The starting design is an 87-residue minibinder that lays its second and third helices against a helical surface of the antibiotic biosynthesis monooxygenase from Aeromonas. All structures are modeled, and all effects on binding are computed estimates that await experimental testing.

Target sequence: MSTVIVIARLVAQPGQGESLHRALQPLMEATRAEPGCLAYDLHQERDNPDAWMLFERWESDAALAAHNQAPHLAHFATTFGATLVERDVRYYHPLSR

Starting design: MSKDEEYFQKIYDILDNYLDDPDADFDETWDKLLDVVKEMRGVEKMGLIVAIVLYAAGIAESPDFQENRKEKSKEAREFLEEYKKLI

Co-folded model of the target and the binder:
């Protein structure tokens, strides 16, 4: 099995960054409890208070696939998807430390 | 009563109080909801309970909630009741 790195950049509509931050808190708690979640870390962009980045590390492709089907992620997307002006999710495999 | 049902009931009661009280502050309600979620580590259906909270709270936080409070509160409660059956 090889670990998977995910970087997700989420940009809220202007002035909605704090609302997005608040919604991400329970999502992060549920996600960190998932089997195979090795890291799920939120960052705010330094020059854009409405822009957020999640750094994720998953034990395997299977763990990530299960996460992508999780109810907390599905309902987060349903509830807040229309409020995002940008959603950019990219996947990486680690090369070295 | 299972731990899943106990935590869902705590969440339900917090949100229901917010929906019933037009003077209630959503920020304070959200802080209470998050405190419960942080206690739920190891709860079998934590992901489903969090999904329910996110959806219902999204309805309650919507920009037009106060103008449509009666209808939005009913919508949020119907969602909570529908998904309670999965807990």
């Amino acid at each position: 099995m090889s670990t998977v790195i995910v970087i997700a950049r989420l940009v809220a509509q202007p002035g909605q960054g704090e609302s997005l931050h608040r919604a991400l808190q329970p999502l992060m708690e549920a996600t960190r409890a998932e089997p195979g979640c090795l890291a799920y870390d939120l960052h705010q962009e330094r020059d854009n208070p409405d822009a957020w980045m999640l750094f994720e590390r998953w034990e395997s492709d299977a763990a990530l696939a299960a996460h992508n089907q999780a109810p907390h992620l599905a309902h987060f997307a349903t509830t807040f998807g229309a409020t995002l002006v940008e959603r950019d999710v990219r996947y990486y495999h680690p090369l070295s430390r | 009563m299972s731990k899943d049902e106990e935590y869902f009931q705590k969440i339900y009661d917090i949100l229901d109080n917010y929906l019933d009280d037009p003077d209630a502050d959503f920020d304070e309600t959200w802080d209470k909801l998050l405190d419960v979620v942080k206690e739920m580590r190891g709860v079998e259906k934590m992901g489903l309970i969090v999904a329910i909270v996110l959806y219902a709270a999204g309805i309650a936080e919507s920009p037009d909630f106060q103008e449509n409070r009666k209808e939005k509160s009913k919508e949020a409660r119907e969602f909570l009741e529908e998904y309670k059956k999965l807990i």

From binder helix 2, Phe26 and Trp30 rest against target Arg22, which also forms a salt bridge with binder Asp27. Binder Trp30, Leu34 and Val37 gather around target Pro26, and binder Lys38 lies against target Glu29. From binder helix 3, Met46 and Val50 cover target Ala30, while binder Ala51 meets target Pro71 and His75. Binder Leu54 sits among target Ala23, Pro26, Phe76 and Phe80, and binder Glu61 hydrogen-bonds to target Ser19. This design is the first running best.

The R41E/E61D mutant shows greatly reduced predicted binding to the target. Binder Arg41, in a loop, originally grazes target Glu29, so a glutamate here would bring like charges together. Aspartate at binder position 61 keeps the charge but is one carbon shorter and may fall short of target Ser19. The mutant cannot be placed reliably on the target, and either mutation could be responsible.

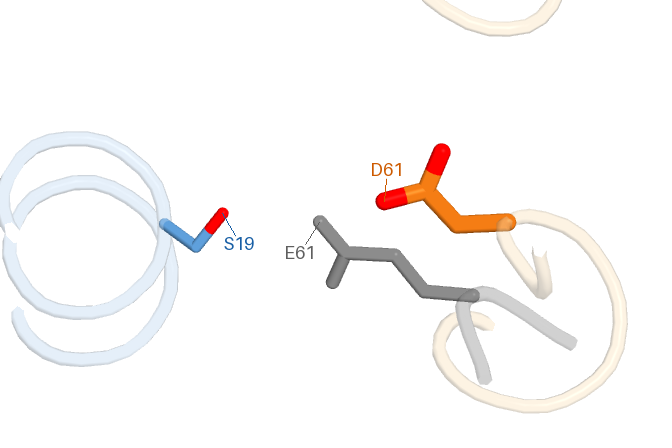
Binder mutation E61D beside target Ser19, with the old side chain in gray, the new one in orange and the target residue in blue. The close-ups each come from a single predicted structure, whose polar contacts are dashed; a bond that most other predictions lack is treated as absent in the text.

W30Y is expected to weaken binding. The broad indole of binder Trp30 spans target Arg22 and Pro26, and tyrosine offers a smaller ring with a polar tip. Reduced coverage of this patch is a plausible cost in the starting design, although the mutant yields no dependable bound structure in which to check it.

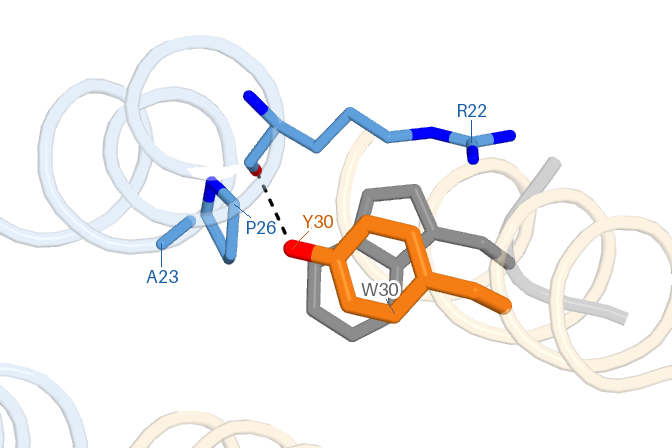
Binder mutation W30Y with target Arg22, Ala23 and Pro26.

The likely effect of A51Y with E61D is that modeled binding gets weaker. Binder Ala51 fits against target Pro71 and His75 with only a methyl group, so a tyrosine ring may crowd the site. The shorter acid at binder position 61 again puts the hydrogen bond to target Ser19 at risk. The mutant's placement is uncertain, and the two effects cannot be separated.

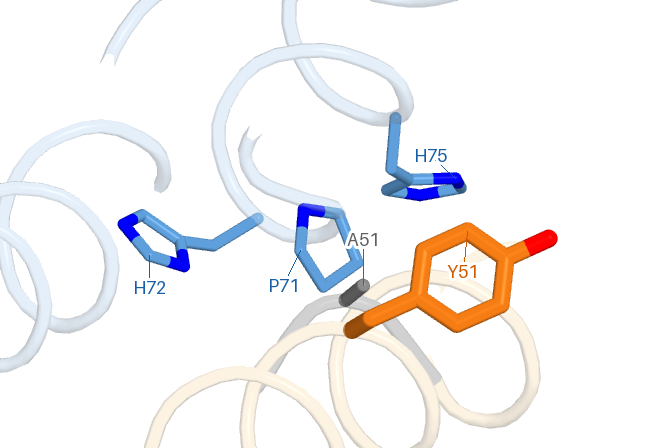
Binder mutation A51Y with target Pro71, His72 and His75.

M46T leaves the binder's predicted hold on the target looser than that of the running best. The long, flexible side chain of binder Met46 lies across target Glu29 and Ala30. Threonine is short, polar and branched near the backbone, so it probably reaches less of this surface and suits the helix less well. No reliable complex is available to confirm either explanation.

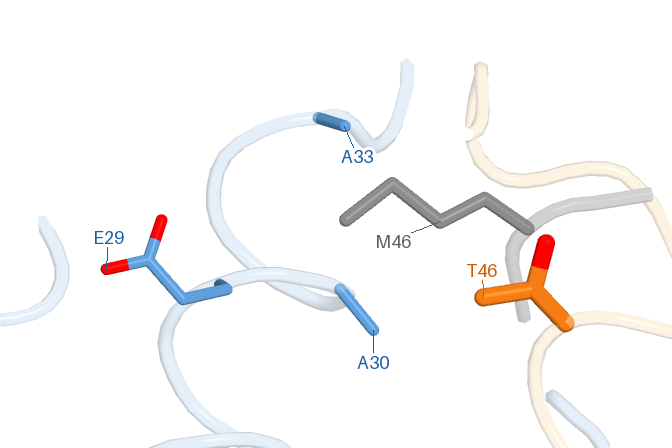
Binder mutation M46T with target Glu29, Ala30 and Ala33.

Consider V50A with F79L, which together tend to worsen modeled binding. Binder Val50 fills a space bounded by target Pro26, Ala30 and His72, and alanine would leave part of it empty. Binder Phe79, on helix 5, only brushes target His75. The central position is the likelier source of the loss, but this pair does not isolate it, and its bound arrangement is unresolved.

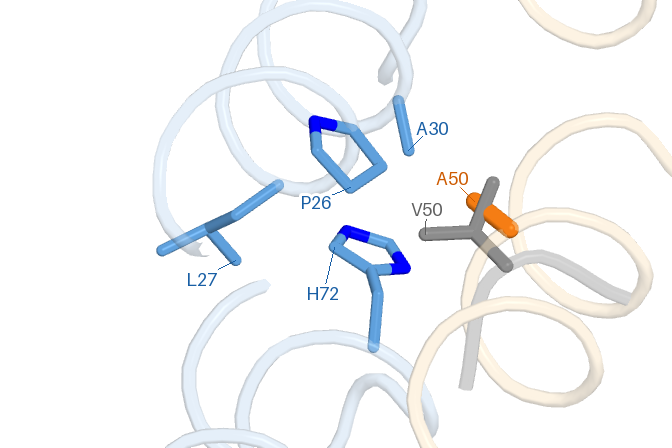
Binder mutation V50A with target Pro26, Leu27, Ala30 and His72.

The F79L mutant shows essentially unchanged predicted binding. The glancing contact of binder Phe79 with target His75 gives way to a leucine with no persistent target contact, apparently at little cost. This points to V50A as the damaging mutation in the preceding pair. F79L is not carried forward.

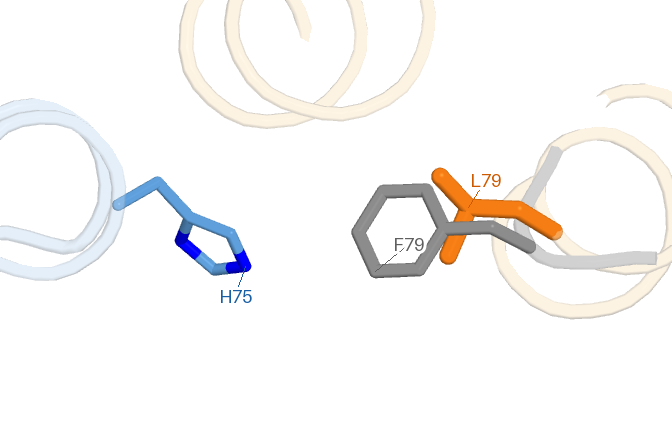
Binder mutation F79L with target His75.

L34D with K38R is expected to weaken binding sharply. Binder Leu34 presents a nonpolar surface to target Gln25 and Pro26, whereas aspartate would press a charge against the proline ring, a short way from target Glu29. Arginine preserves the positive charge of binder Lys38 beside that glutamate. L34D is the harsher chemical change, but neither mutation is tested alone, and the mutant finds no well-defined position on the target.

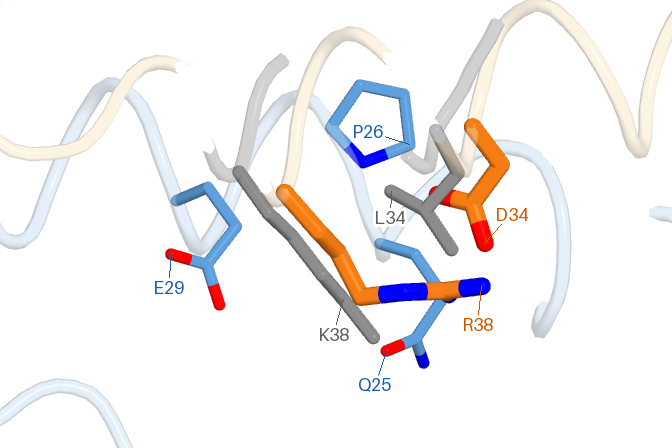
Binder mutations L34D and K38R with target Gln25, Pro26 and Glu29.

The predicted effect of G47E with Y55H is that binding gets weaker. Binder Gly47 lies just within reach of target Pro71 and His72, and binder Tyr55 skims target Thr79. Glycine can let a helix approach closely, so a glutamate may add bulk and charge where there is little room. The smaller ring at binder position 55 could also contribute, and the modeled complex is too uncertain to decide.

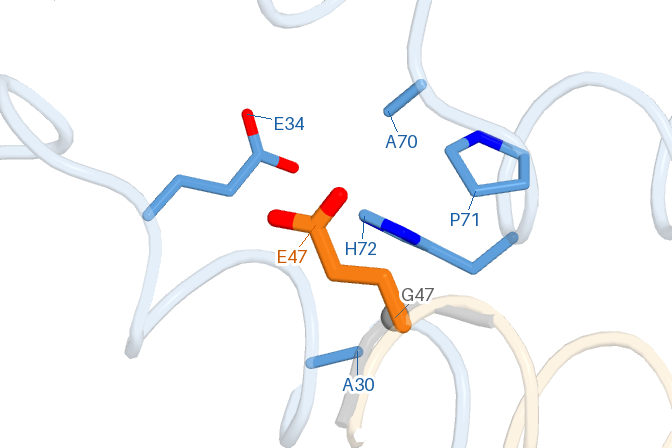
Binder mutation G47E with target Ala30, Glu34, Pro71 and His72.

D27Y with V50H leaves the computed hold on the target much looser than in the running best. Tyrosine removes the charge with which binder Asp27 pairs with target Arg22. Histidine puts a larger, polar ring where binder Val50 nestles among target Pro26, Ala30 and His72. Either a lost salt bridge or a crowded center could explain why no convincing complex emerges.

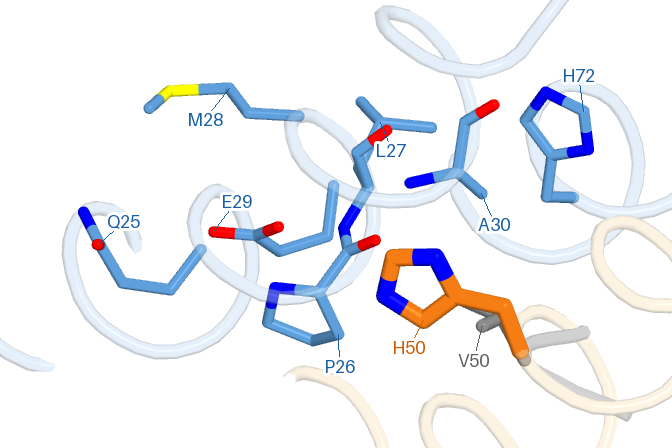
Binder mutation V50H, with the mutant overlaid on the running best's pose, near target Pro26, Leu27, Ala30 and His72.

Consider G47L with Y55T, a pair that tends to worsen predicted binding severely. The light contacts of binder Gly47 with target Pro71 and His72, and of binder Tyr55 with target Thr79, do not explain so large a loss, and the mutant's own contacts cannot be assigned. Poor results with both a charged and a nonpolar replacement for the glycine suggest a lack of space. However, both mutants also give up the tyrosine, which may matter in its own right.

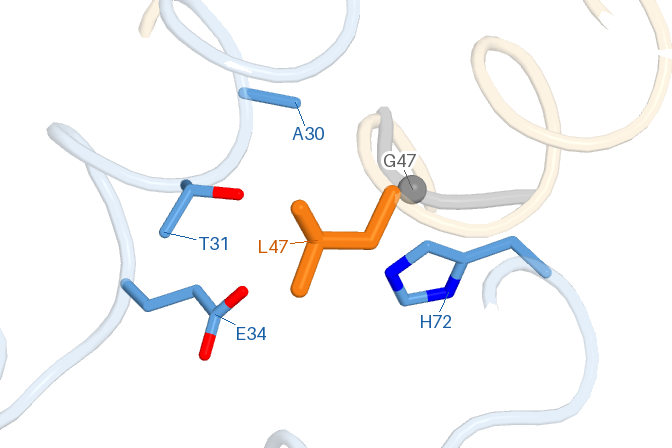
Binder mutation G47L with target Ala30, Thr31, Glu34 and His72.

The W30Y/A57I mutant shows greatly improved predicted binding to the target. Where binder Trp30 rested on target Arg22 and Pro26, the tyrosine stays against Arg22 and hydrogen-bonds both to its backbone and to target Gln25. Binder Ala57 has no lasting target contact, but the larger, nonpolar isoleucine reaches the ring of target Phe80. Nearby, binder Val53 now meets target Pro26, and binder Leu54 gains target His72.

Because W30Y alone is unfavorable, binder Ile57 appears to make the difference, perhaps by seating helix 3 so that the tyrosine can form its hydrogen bonds. A57I is not tested alone, so whether the tyrosine adds a benefit of its own remains open. Both mutations are carried forward in the new running best.

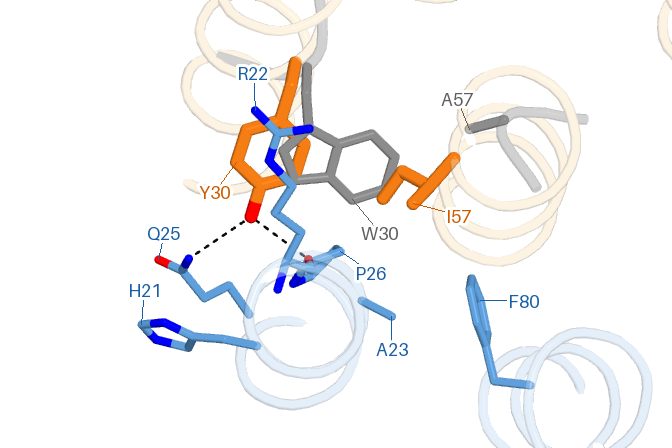
Binder mutations W30Y and A57I with target Arg22, Gln25, Pro26 and Phe80.

K38R with L54M is expected to weaken binding substantially. Binder Arg38 keeps the lysine's contact with target Glu29 and adds a salt bridge to it. Binder Met54 retains target Phe76 but trades the leucine's contacts with target Ala23, His72 and Phe80 for Pro26, Leu27 and His75. Binder Tyr55 gains a backbone hydrogen bond with target His75. Meanwhile, binder Tyr30 loses its hydrogen bond to target Gln25, and binder Leu48 and Ile57 part from target Pro71 and Phe80, respectively. The unbranched methionine may shift the interface, though its role is not isolated. The new polar contacts evidently fail to offset the losses.

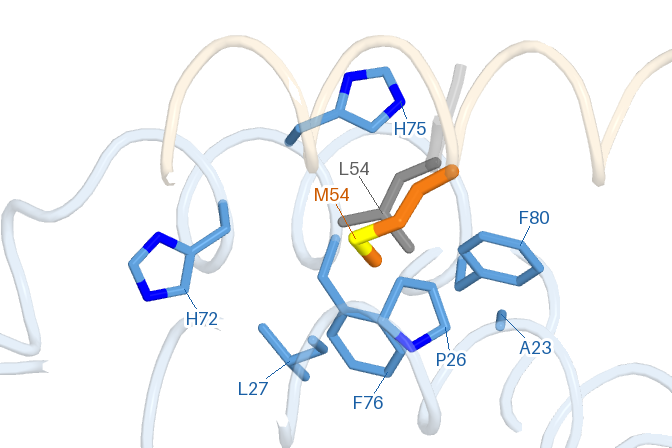
Binder mutation L54M with target Ala23, Pro26, Leu27, His72, His75, Phe76 and Phe80.

The likely effect of K38D is that computed binding gets much weaker. Binder Lys38 lays a long, positively charged side chain along target Glu29. Aspartate is short and negative, so it probably gives up that contact and repels the glutamate, and the mutant has no trustworthy bound arrangement. A charge may thus matter even where no salt bridge is modeled, although the loss of length could share the blame.

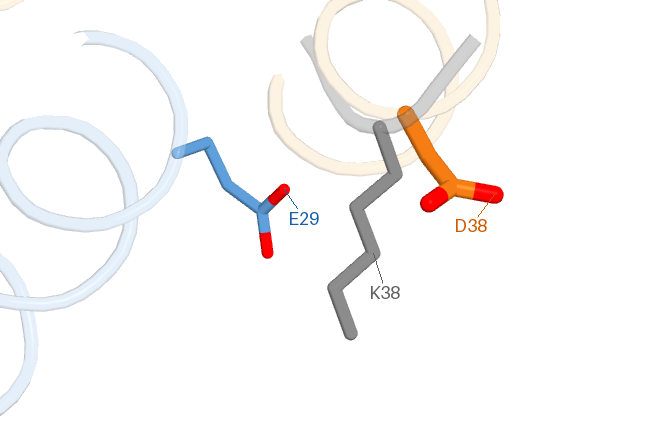
Binder mutation K38D, with the mutant overlaid on the running best's pose, beside target Glu29.

L48H leaves the binder's predicted hold on the target tighter than that of the running best. Both leucine and histidine at binder position 48 lie against target Pro71, so the contacts alone do not explain the gain. A flat imidazole may fit the proline ring better, or tolerate partial exposure to water more readily. L48H joins W30Y and A57I in the running best.

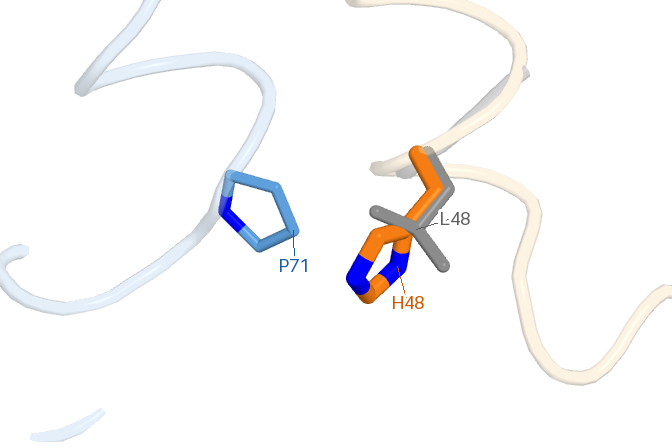
Binder mutation L48H with target Pro71.

Consider G58A with L80M, which together tend to leave modeled binding about where it is. Binder Gly58 only grazes target Thr79 and Phe80, and the added methyl group settles against that phenylalanine. Binder position 80 has no consistent target contact as either leucine or methionine. Elsewhere, binder Tyr83 gains a hydrogen bond to target His75, while binder Leu54 loses target His72. These changes may cancel, and neither mutation is kept.

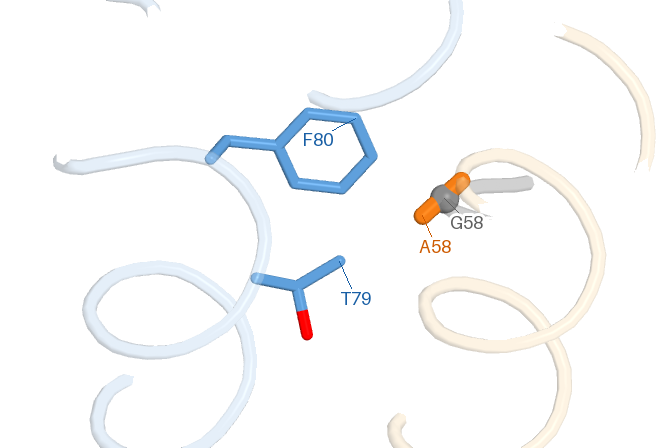
Binder mutation G58A with target Thr79 and Phe80.

The V43Q mutant shows reduced predicted binding. Binder position 43 lies in the loop between helices 2 and 3, and neither side chain stays in contact with the target. Even so, binder Val37 loses target Pro26 and binder Leu54 loses target His72. The effect therefore seems indirect, with the valine perhaps helping to hold the two helices in register. The mutation is not retained.

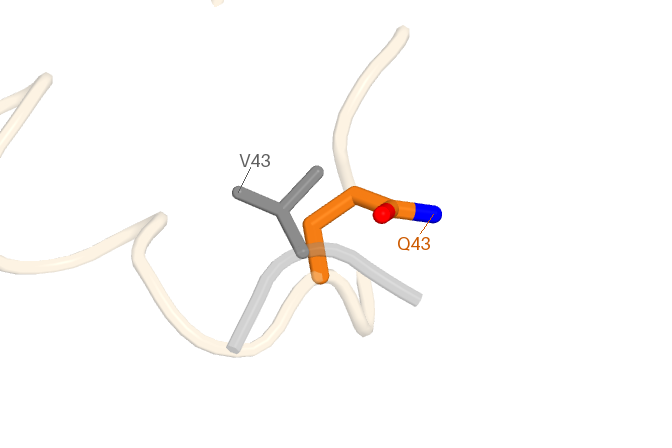
Binder mutation V43Q, with no target residue near enough to be drawn.

The best design overall carries W30Y, L48H and A57I. It is predicted to bind far better than the starting design, and its interface is modeled with confidence.

Final design: MSKDEEYFQKIYDILDNYLDDPDADFDETYDKLLDVVKEMRGVEKMGHIVAIVLYAIGIAESPDFQENRKEKSKEAREFLEEYKKLI

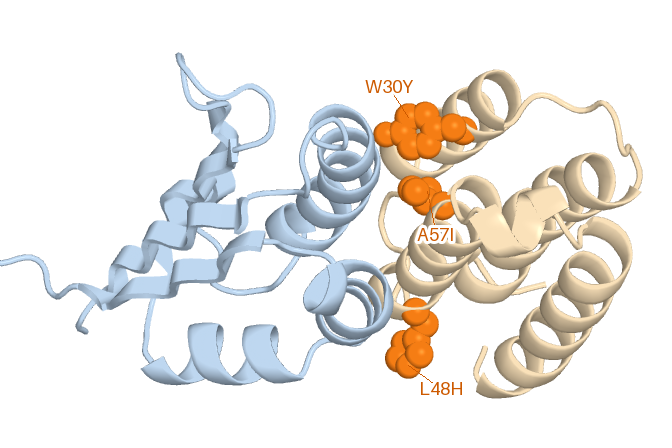
The whole final complex, with the target in pale blue, the binder in pale orange and the side chains changed by W30Y, L48H and A57I as orange spheres.

Against this target, the predictions favor a closely fitted nonpolar center. Binder Leu34, Val37, Val50 and Val53 surround target Pro26, binder Met46 reaches across target Glu29 and Ala30, and the branched side chains of binder Leu54 and Ile57 meet target Phe80, with the leucine also covering target Phe76. Around this center, they favor matched polar groups. Binder Asp27 and Glu61 form salt bridges with target Arg22 in the final model, the glutamate also reaches target Ser19, and the long, positive Lys38 of the binder lies beside target Glu29. Histidine at binder position 48 suits target Pro71, and tyrosine at binder position 30 is favored in the company of Ile57 but not alone.

The predictions argue against aspartate at binder position 38, threonine at 46 and glutamine at loop position 43. With less certainty, because the evidence comes from paired mutations, they also favor keeping binder positions 47 and 51 small and retaining Tyr55 and Arg41, while avoiding a charge at 34, a smaller or bulkier residue at 50, methionine at 54 and a shorter acid at 61.